# Nanobody design against CutA

The target was CutA, a divalent-cation tolerance protein from Bacillota. The binding site combined strand residues, nearby loops and parts of helices, and the binder was a 118-residue nanobody (VHH).

Target sequence: MKYCMIEVAFGIKKEANKAVDELLNKRLVASCQILESNSIWNWKQKREQSKEYIVLMKTQFYLQNKIYNVIKNIHSYECFEFAVFELSSCNEDYLNWIESETNK

Starting nanobody: EVQLQESGGGLVQAGGSLRLSCAASGSTISTKSIGWYRQAPGKQREVVAVIKSDGGASYVDSVKGRFTISRDNAKNTVYLQMNSLKPEDTAVYYCNVASSLGIGRNEWGKGTLVTVSS

Predicted structure:
């Protein structure tokens, strides 16, 4: 069984909160952390930055497509950051908890 | 690809109203999520409202209940109706494709200045 962290960036906090509530209620994620970020990038030779809300999710790898579909329905942006990070190692207690909280 | 031009800004007293327009040319925006953004002096640019292609609208907490985003696809235009304006709404307002970072984004326009006096 593979486990992952999924990272999603939202521009609107209420959308991040709604996504977290829906994903937890559907048992698609075991936990979420919402962080405020100052996102910084270059765009056409100009330094840009924006306030964003980063949601970090812990779940089983095979759930990523279901999670993406939930987030896509909530997220108002045309394109948004959705990144899946496979966990190469993690303490067994935490992995067991992820599995127990995300079984359907 | 699409050219976006903001208009409708001005000086208004607190409690007043303004309607901003985001007119598109070059191609249709009817299939795009469009956002209104604002940048106050010395602050980061922030999203204030987004309208999806299906008409679904989202707002940040500081403007919810006061601002209304809408679209008129026949005119290829997105609007921001701003009611009950407060001095903290003072900013240059911009419209663009709503997306994370620079992904699929157009060039930023000059924006339209909104000044709300106390």
């Amino acid at each position: 069984m593979k486990y992952c962290m999924i990272e999603v960036a939202f521009g609107i906090k209420k959308e991040a909160n709604k996504a977290v509530d829906e994903l937890l209620n559907k048992r698609l994620v075991a936990s979420c952390q919402i962080l405020e970020s100052n996102s910084i990038w270059n765009w056409k030779q100009k330094r840009e930055q924006s306030k964003e809300y980063i949601v970090l999710m812990k779940t089983q790898f095979y759930l990523q497509n279901k999670i993406y579909n939930v987030i896509k329905n909530i997220h108002s942006y045309e394109c948004f950051e959705f990144a899946v990070f496979e966990l190469s190692s993690c303490n067994e207690d935490y992995l067991n908890w992820i599995e127990s909280e995300t079984n359907k | 690809e699409v050219q976006l031009q903001e208009s409708g800004g001005g000086l208004v007293q607190a409690g007043g109203s303004l309607r901003l327009s985001c007119a598109a040319s070059g191609s249709t925006i009817s299939t795009k999520s469009i956002g209104w953004y604002r940048q106050a002096p010395g602050k980061q640019r922030e999203v204030v409202a987004v309208i999806k292609s299906d008409g679904g609208a989202s707002y940040v907490d500081s403007v919810k209940g006061r601002f209304t985003i809408s679209r008129d696809n026949a005119k290829n235009t997105v609007y921001l109706q701003m009611n009950s304006l407060k001095p903290e709404d003072t900013a240059v307002y911009y419209c663009n494709v709503a997306s994370s970072l620079g992904i699929g984004r157009n060039e930023w326009g000059k924006g339209t200045l909104v000044t709300v006096s106390s």

All structures and changes in binding were computed predictions, unconfirmed by measurement. Numbering runs sequentially along each chain rather than following an antibody scheme. Each trial modified the parent sequence, meaning the best design at that point. Substitutions are always in the nanobody, and the residues they contact are CutA's.

## The middle of CDR3

The first trial was Ser100→Ala/Gly102→Tyr. Ser100 had hydrogen-bonded to Glu52, paired backbones with Cys79 and packed against Phe80, while the Gly102 backbone had bonded to Trp43. The pair was predicted to be severely damaging. No reliable binding pose emerged, so there were no new contacts to interpret.

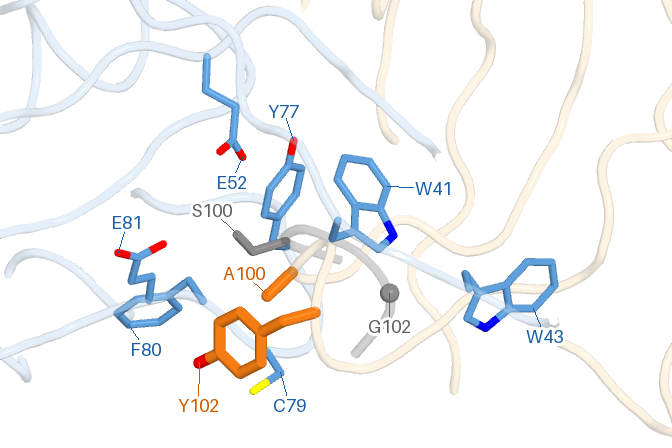
Ser100→Ala/Gly102→Tyr near CutA Trp43, Glu52 and Cys79, with old side chains gray, new ones orange and target residues blue. Throughout, dashed lines are the polar contacts of just the one model drawn; the description keeps to bonds found in a majority of the models.

Trial 2 made Gly102→Tyr alone, at the glycine whose backbone bonded to Trp43. This too was predicted to be highly damaging, and the binder's placement was again uncertain. In this parent sequence, the loop may have been unable to accommodate the ring.

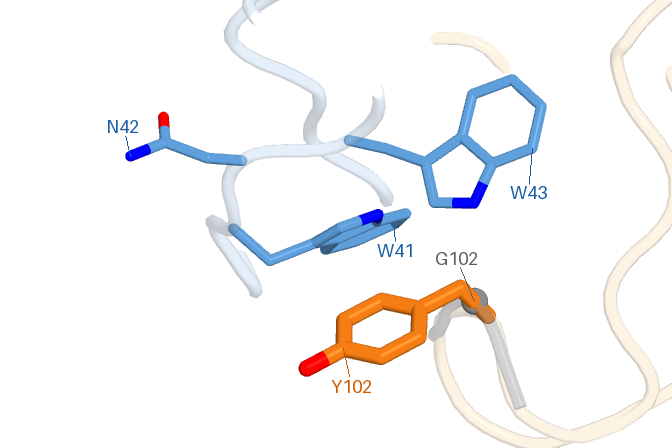
Gly102→Tyr beside CutA Trp41, Asn42 and Trp43.

In trial 3, Leu101→Arg replaced a leucine that lay against Trp41. The substitution was predicted to be advantageous and entered the parent sequence. Arginine kept the Trp41 contact and formed salt bridges with Glu52 and Glu81, although the binder's Ser100 lost its bond to Glu52. A long side chain with a positive tip probably suited an aromatic surface bordered by acids.

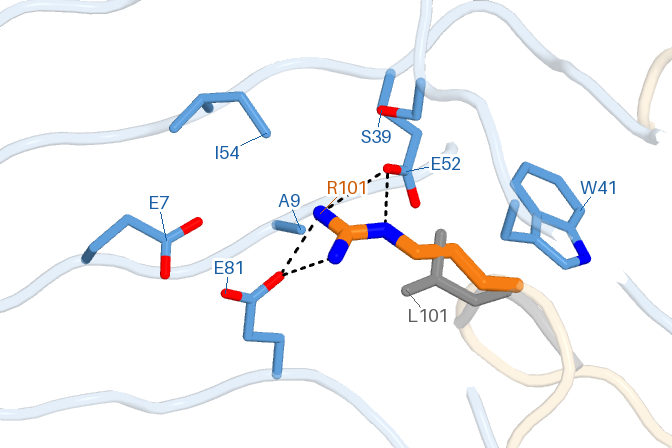
Leu101→Arg among CutA Trp41, Glu52 and Glu81.

Trial 4 applied Ser100→Ala/Gly102→Tyr with Arg101 in place. Here Ser100 had paired backbones with Cys79, and Gly102 had only grazed Trp41 and Trp43. The predicted effect was damaging. Alanine kept the pairing and touched Phe80, while tyrosine packed against both tryptophans and Glu48. Elsewhere the binder's Val50, Ser99 and Arg105 lost contacts, which may have offset these gains.

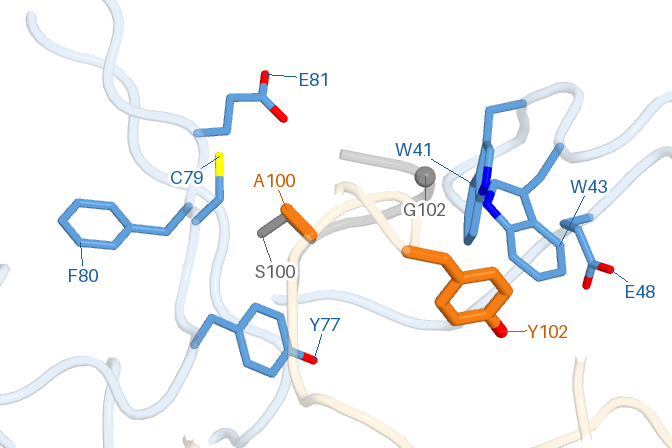
Ser100→Ala/Gly102→Tyr with CutA Trp41, Trp43, Glu48 and Phe80.

## CDR2 and the flanks of CDR3

Lys52→His/Ser100→Val followed in trial 5. Lys52, in CDR2, had bonded to the Asn73 backbone and rested on Ser76, and Ser100 had paired with Cys79. Together they were predicted to be strongly damaging. Histidine kept only the Ser76 contact, while valine retained the pairing and packed against Cys79 and Phe80. Losing the Asn73 bond was a plausible cause, but valine could also have contributed.

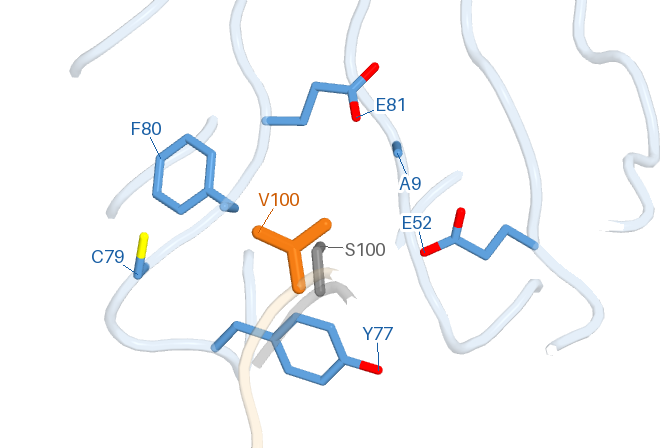
Ser100→Val near CutA Tyr77, Cys79 and Phe80.

Trial 6 introduced Val97→Lys/Ser99→Phe in CDR3, where valine had packed against Glu78 and serine against Cys79. The combination was predicted to be damaging. Phenylalanine covered both target residues, but lysine found no stable partner despite the nearby acid, and the binder's Ser33 stopped packing against Glu78. The longer side chains may have disturbed a close fit.

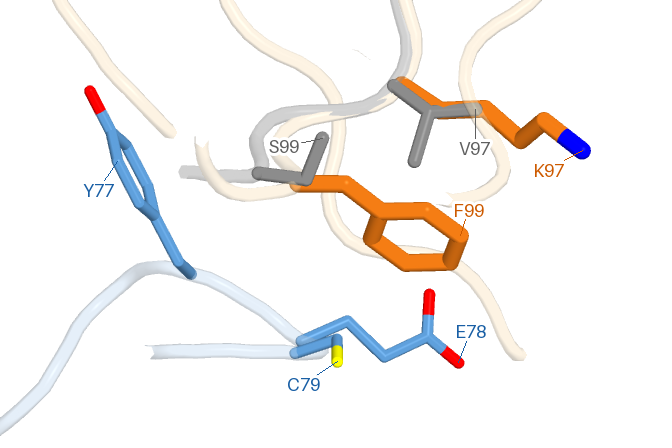
Val97→Lys/Ser99→Phe along CutA Tyr77, Glu78 and Cys79.

Trial 7 was Lys52→Tyr, at the lysine touching Ser76 and the Asn73 backbone. It was predicted to be very damaging, and no dependable pose was obtained. Together with the histidine variant, this suggested that a ring could not replace a flexible amine in reaching that backbone.

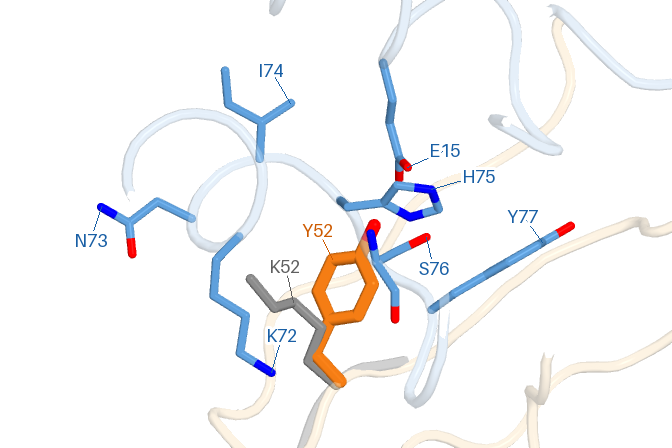
Lys52→Tyr, overlaid on the earlier design's pose, near CutA Asn73 and Ser76.

Arg105→Phe, in trial 8, changed a CDR3 residue that leaned on Trp43. The prediction classed it as damaging. Phenylalanine still packed against Trp43, while the binder's Ser99 lost its Cys79 contact and Trp108 its bond to Glu48. These shifts did not clearly explain the outcome.

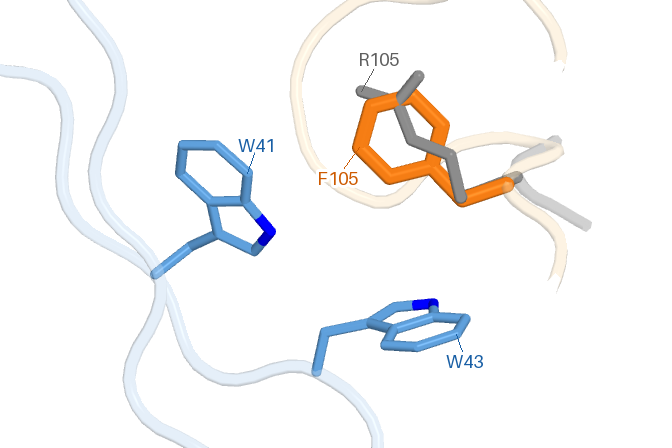
Arg105→Phe beside CutA Trp41 and Trp43.

Trial 9 combined Arg101→Ile/Gly104→Gln. Arginine had packed against Trp41 and paired with Glu52 and Glu81, whereas glycine had no persistent partner. The result was predicted to be severely damaging, with no trustworthy pose. Isoleucine could not form the salt bridges, although the loss of a flexible glycine may also have mattered.

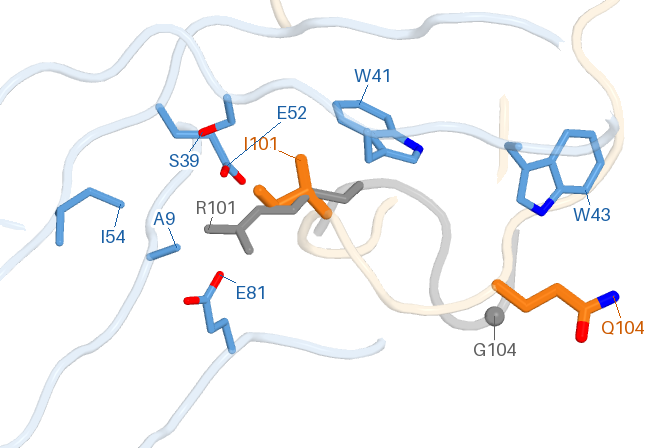
Arg101→Ile/Gly104→Gln near CutA Trp41, Glu52 and Glu81.

In trial 10, Val50→Gly/Ile103→Val shortened a CDR2 residue touching Ile12, Ser76 and Tyr77, and a CDR3 residue touching Cys79. This was predicted to be heavily damaging. Val103 still met Cys79, but Gly50 merely brushed Ile12, and the binder's Ser33 lost its bond to the Ser76 backbone. A gap at position 50 was the likelier cause, though it was not tested alone.

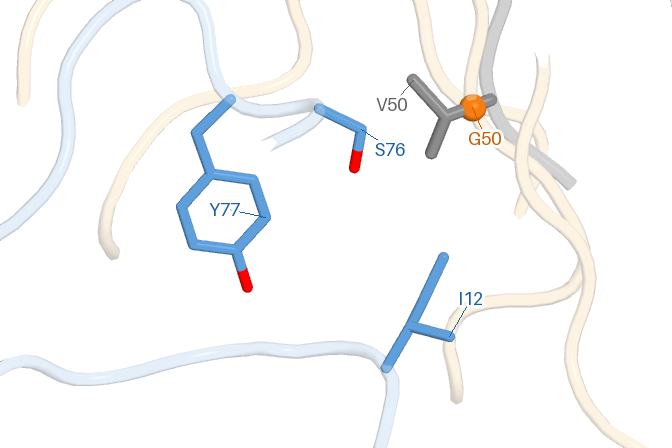
Val50→Gly facing CutA Ile12, Ser76 and Tyr77.

## Around CutA Glu52 and Glu81

Trial 11 made Ser100→Asp/Gly104→Ala, at the serine paired with Cys79 and the glycine without a steady partner. It was predicted to be damaging. Alanine only grazed Glu78. Aspartate kept the pairing, touched Phe80 and bonded to the Glu81 backbone, but its negative charge sat close to Glu52 and Glu81. Repulsion may have outweighed the added contacts.

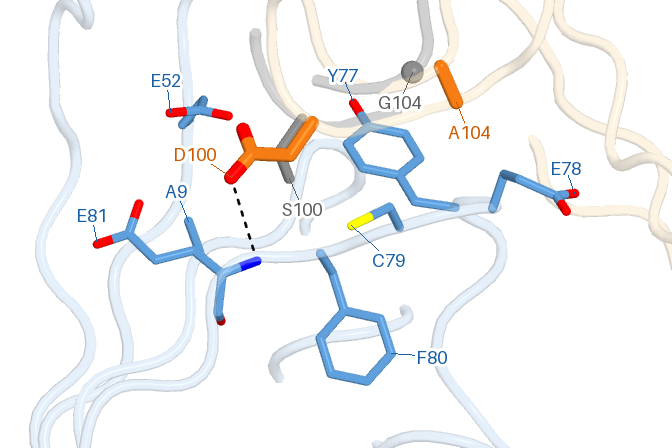
Ser100→Asp/Gly104→Ala near CutA Glu52, Glu78 and Glu81.

Ser100→Ala/Arg101→Pro, in trial 12, altered that same serine and the arginine bridging Glu52 and Glu81. The pair was predicted to be strongly damaging. Alanine preserved the Cys79 pairing and proline packed against Trp41 and Glu52, but the salt bridges disappeared. As with isoleucine, nonpolar packing seemed a poor replacement for the charge.

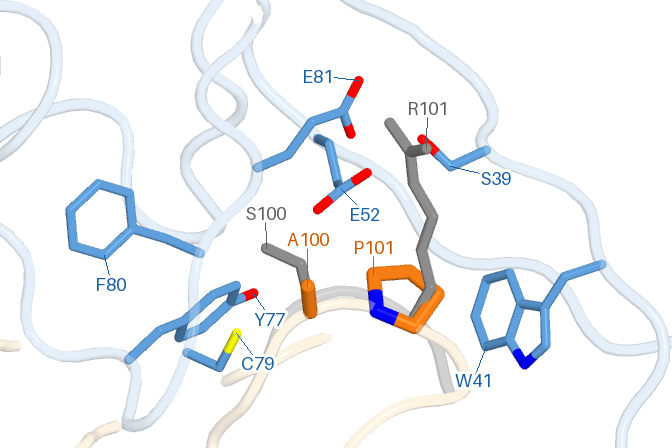
Ser100→Ala/Arg101→Pro with CutA Trp41, Glu52, Cys79 and Glu81.

## CDR2 beside CutA Glu15

Trial 13 was Ser58→Arg/Gly102→Ser. Ser58 had hydrogen-bonded to Glu15, and Gly102 had lightly touched Trp41 and Trp43. The predicted effect was highly damaging, even though arginine formed a salt bridge with Glu15 and reached Ser76, and the new serine bonded to Trp41. The binder's Arg105 and Trp108 lost contacts, perhaps because bulk at position 58 shifted the nanobody, but neither substitution was isolated.

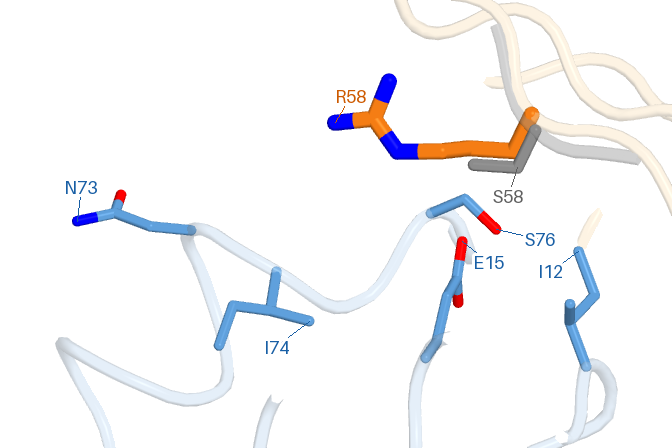
Ser58→Arg near CutA Ile12, Glu15 and Ser76.

In trial 14, Ser58→Phe alone replaced the serine bonded to Glu15. It was predicted to be very damaging. The ring packed against Glu15 and Ser76 without a hydrogen bond, and the binder's Glu107 lost its salt bridge to Lys44. Both variants at position 58 suggested that it needed a small polar side chain.

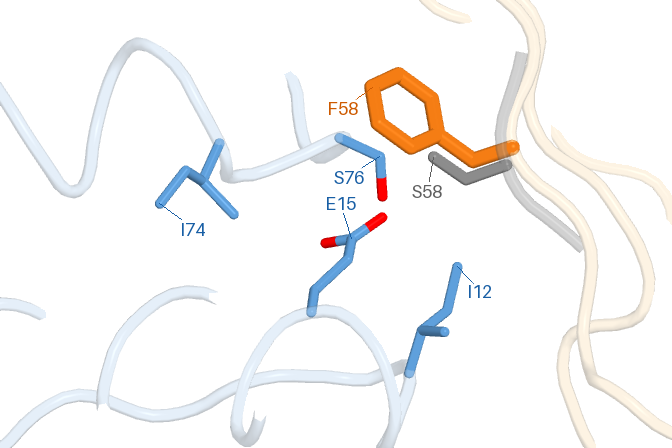
Ser58→Phe beside CutA Glu15 and Ser76.

## CDR3 against CutA Trp43 and Cys79

Trial 15 joined Gly102→Tyr/Arg105→Leu. Glycine had skimmed Trp41 and Trp43, and arginine had packed against Trp43. The pair was predicted to be advantageous and was carried into the parent sequence. Tyrosine packed against both tryptophans and Glu48, with a backbone bond to Trp43, while leucine only grazed Trp43 and Lys44. The binder's Ser100 also regained its bond to Glu52. Since tyrosine had made the same contacts in trial 4, the shorter residue at 105 may have given it room, although the retained Ser100 also distinguished these designs.

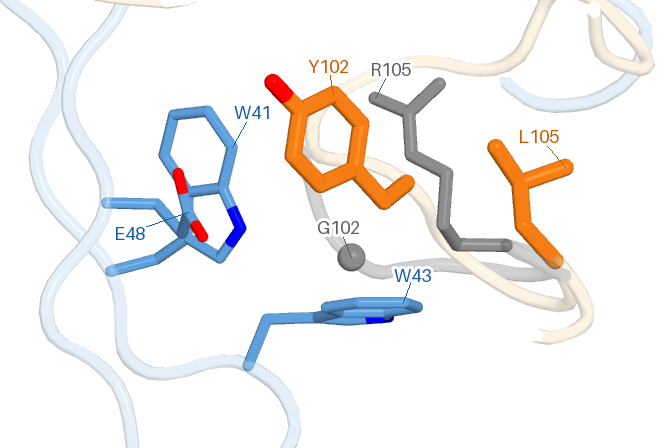
Gly102→Tyr/Arg105→Leu with CutA Trp41, Trp43 and Glu48.

Trial 16 introduced Ser99→Thr/Ser100→Ala. Ser99 had lightly touched Tyr77, Glu78 and Cys79, while Ser100 had bonded to Glu52, packed against Tyr77 and paired with Cys79. This combination was predicted to be advantageous and was kept. Threonine's contacts remained light, and alanine lost only the Glu52 bond. At CutA Lys44, the binder's Asn106 gained a backbone bond while Glu107 stopped packing. These small changes left the gain largely unexplained.

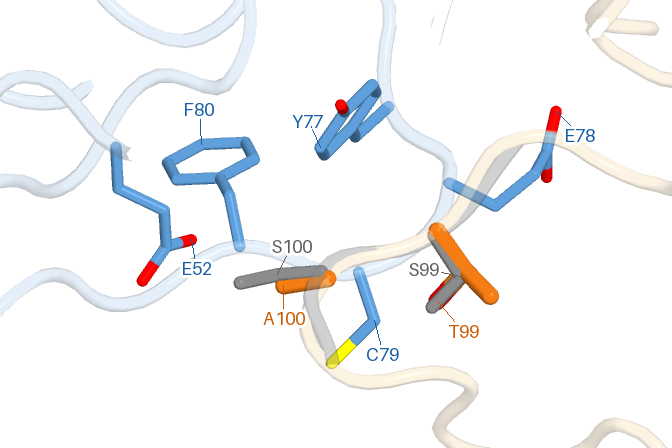
Ser99→Thr/Ser100→Ala along CutA Tyr77, Glu78 and Cys79.

## The whole interface

The best design came from trial 16 and carried Ser99→Thr/Ser100→Ala/Leu101→Arg/Gly102→Tyr/Arg105→Leu. It was predicted to bind far better than the starting nanobody, with a confidently modelled interface.

Final nanobody: EVQLQESGGGLVQAGGSLRLSCAASGSTISTKSIGWYRQAPGKQREVVAVIKSDGGASYVDSVKGRFTISRDNAKNTVYLQMNSLKPEDTAVYYCNVATARYIGLNEWGKGTLVTVSS

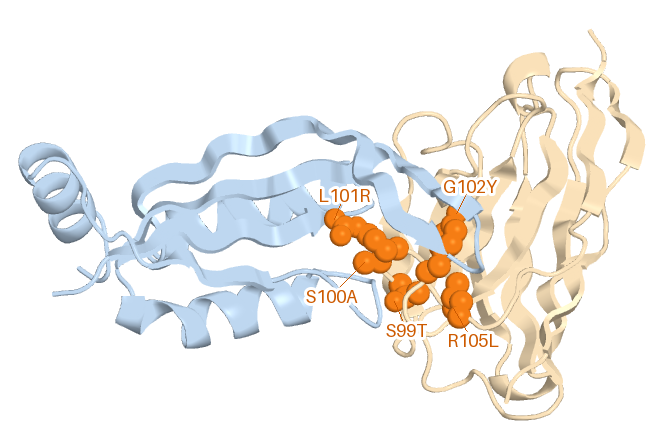
The final complex, with CutA pale blue, the nanobody pale orange and side chains that differ from the start as orange spheres.

The predictions favored a CDR3 that paired backbones with CutA Glu78 and Cys79 through small residues at binder positions 98 and 100, with Val97 and Ser33 of CDR1 against Glu78. The clearest single gain was arginine at 101, which lay on the target's Trp41 and reached Glu52 and Glu81. Tyrosine at 102 covered the target's tryptophans, but was favored only alongside Arg101 and Leu105. In CDR2, the preference was for compact hydrophobic packing at 50, lysine at 52 and a small hydrogen-bonding residue at 58.

The predictions argued against rings at 52, bulk at 58 and, less certainly because these came in pairs, glycine at 50, an acid at 100 and removal of the charge at 101. Extra contacts alone did not ensure better predicted binding, and CDR3 substitutions had to be judged together with their neighbors.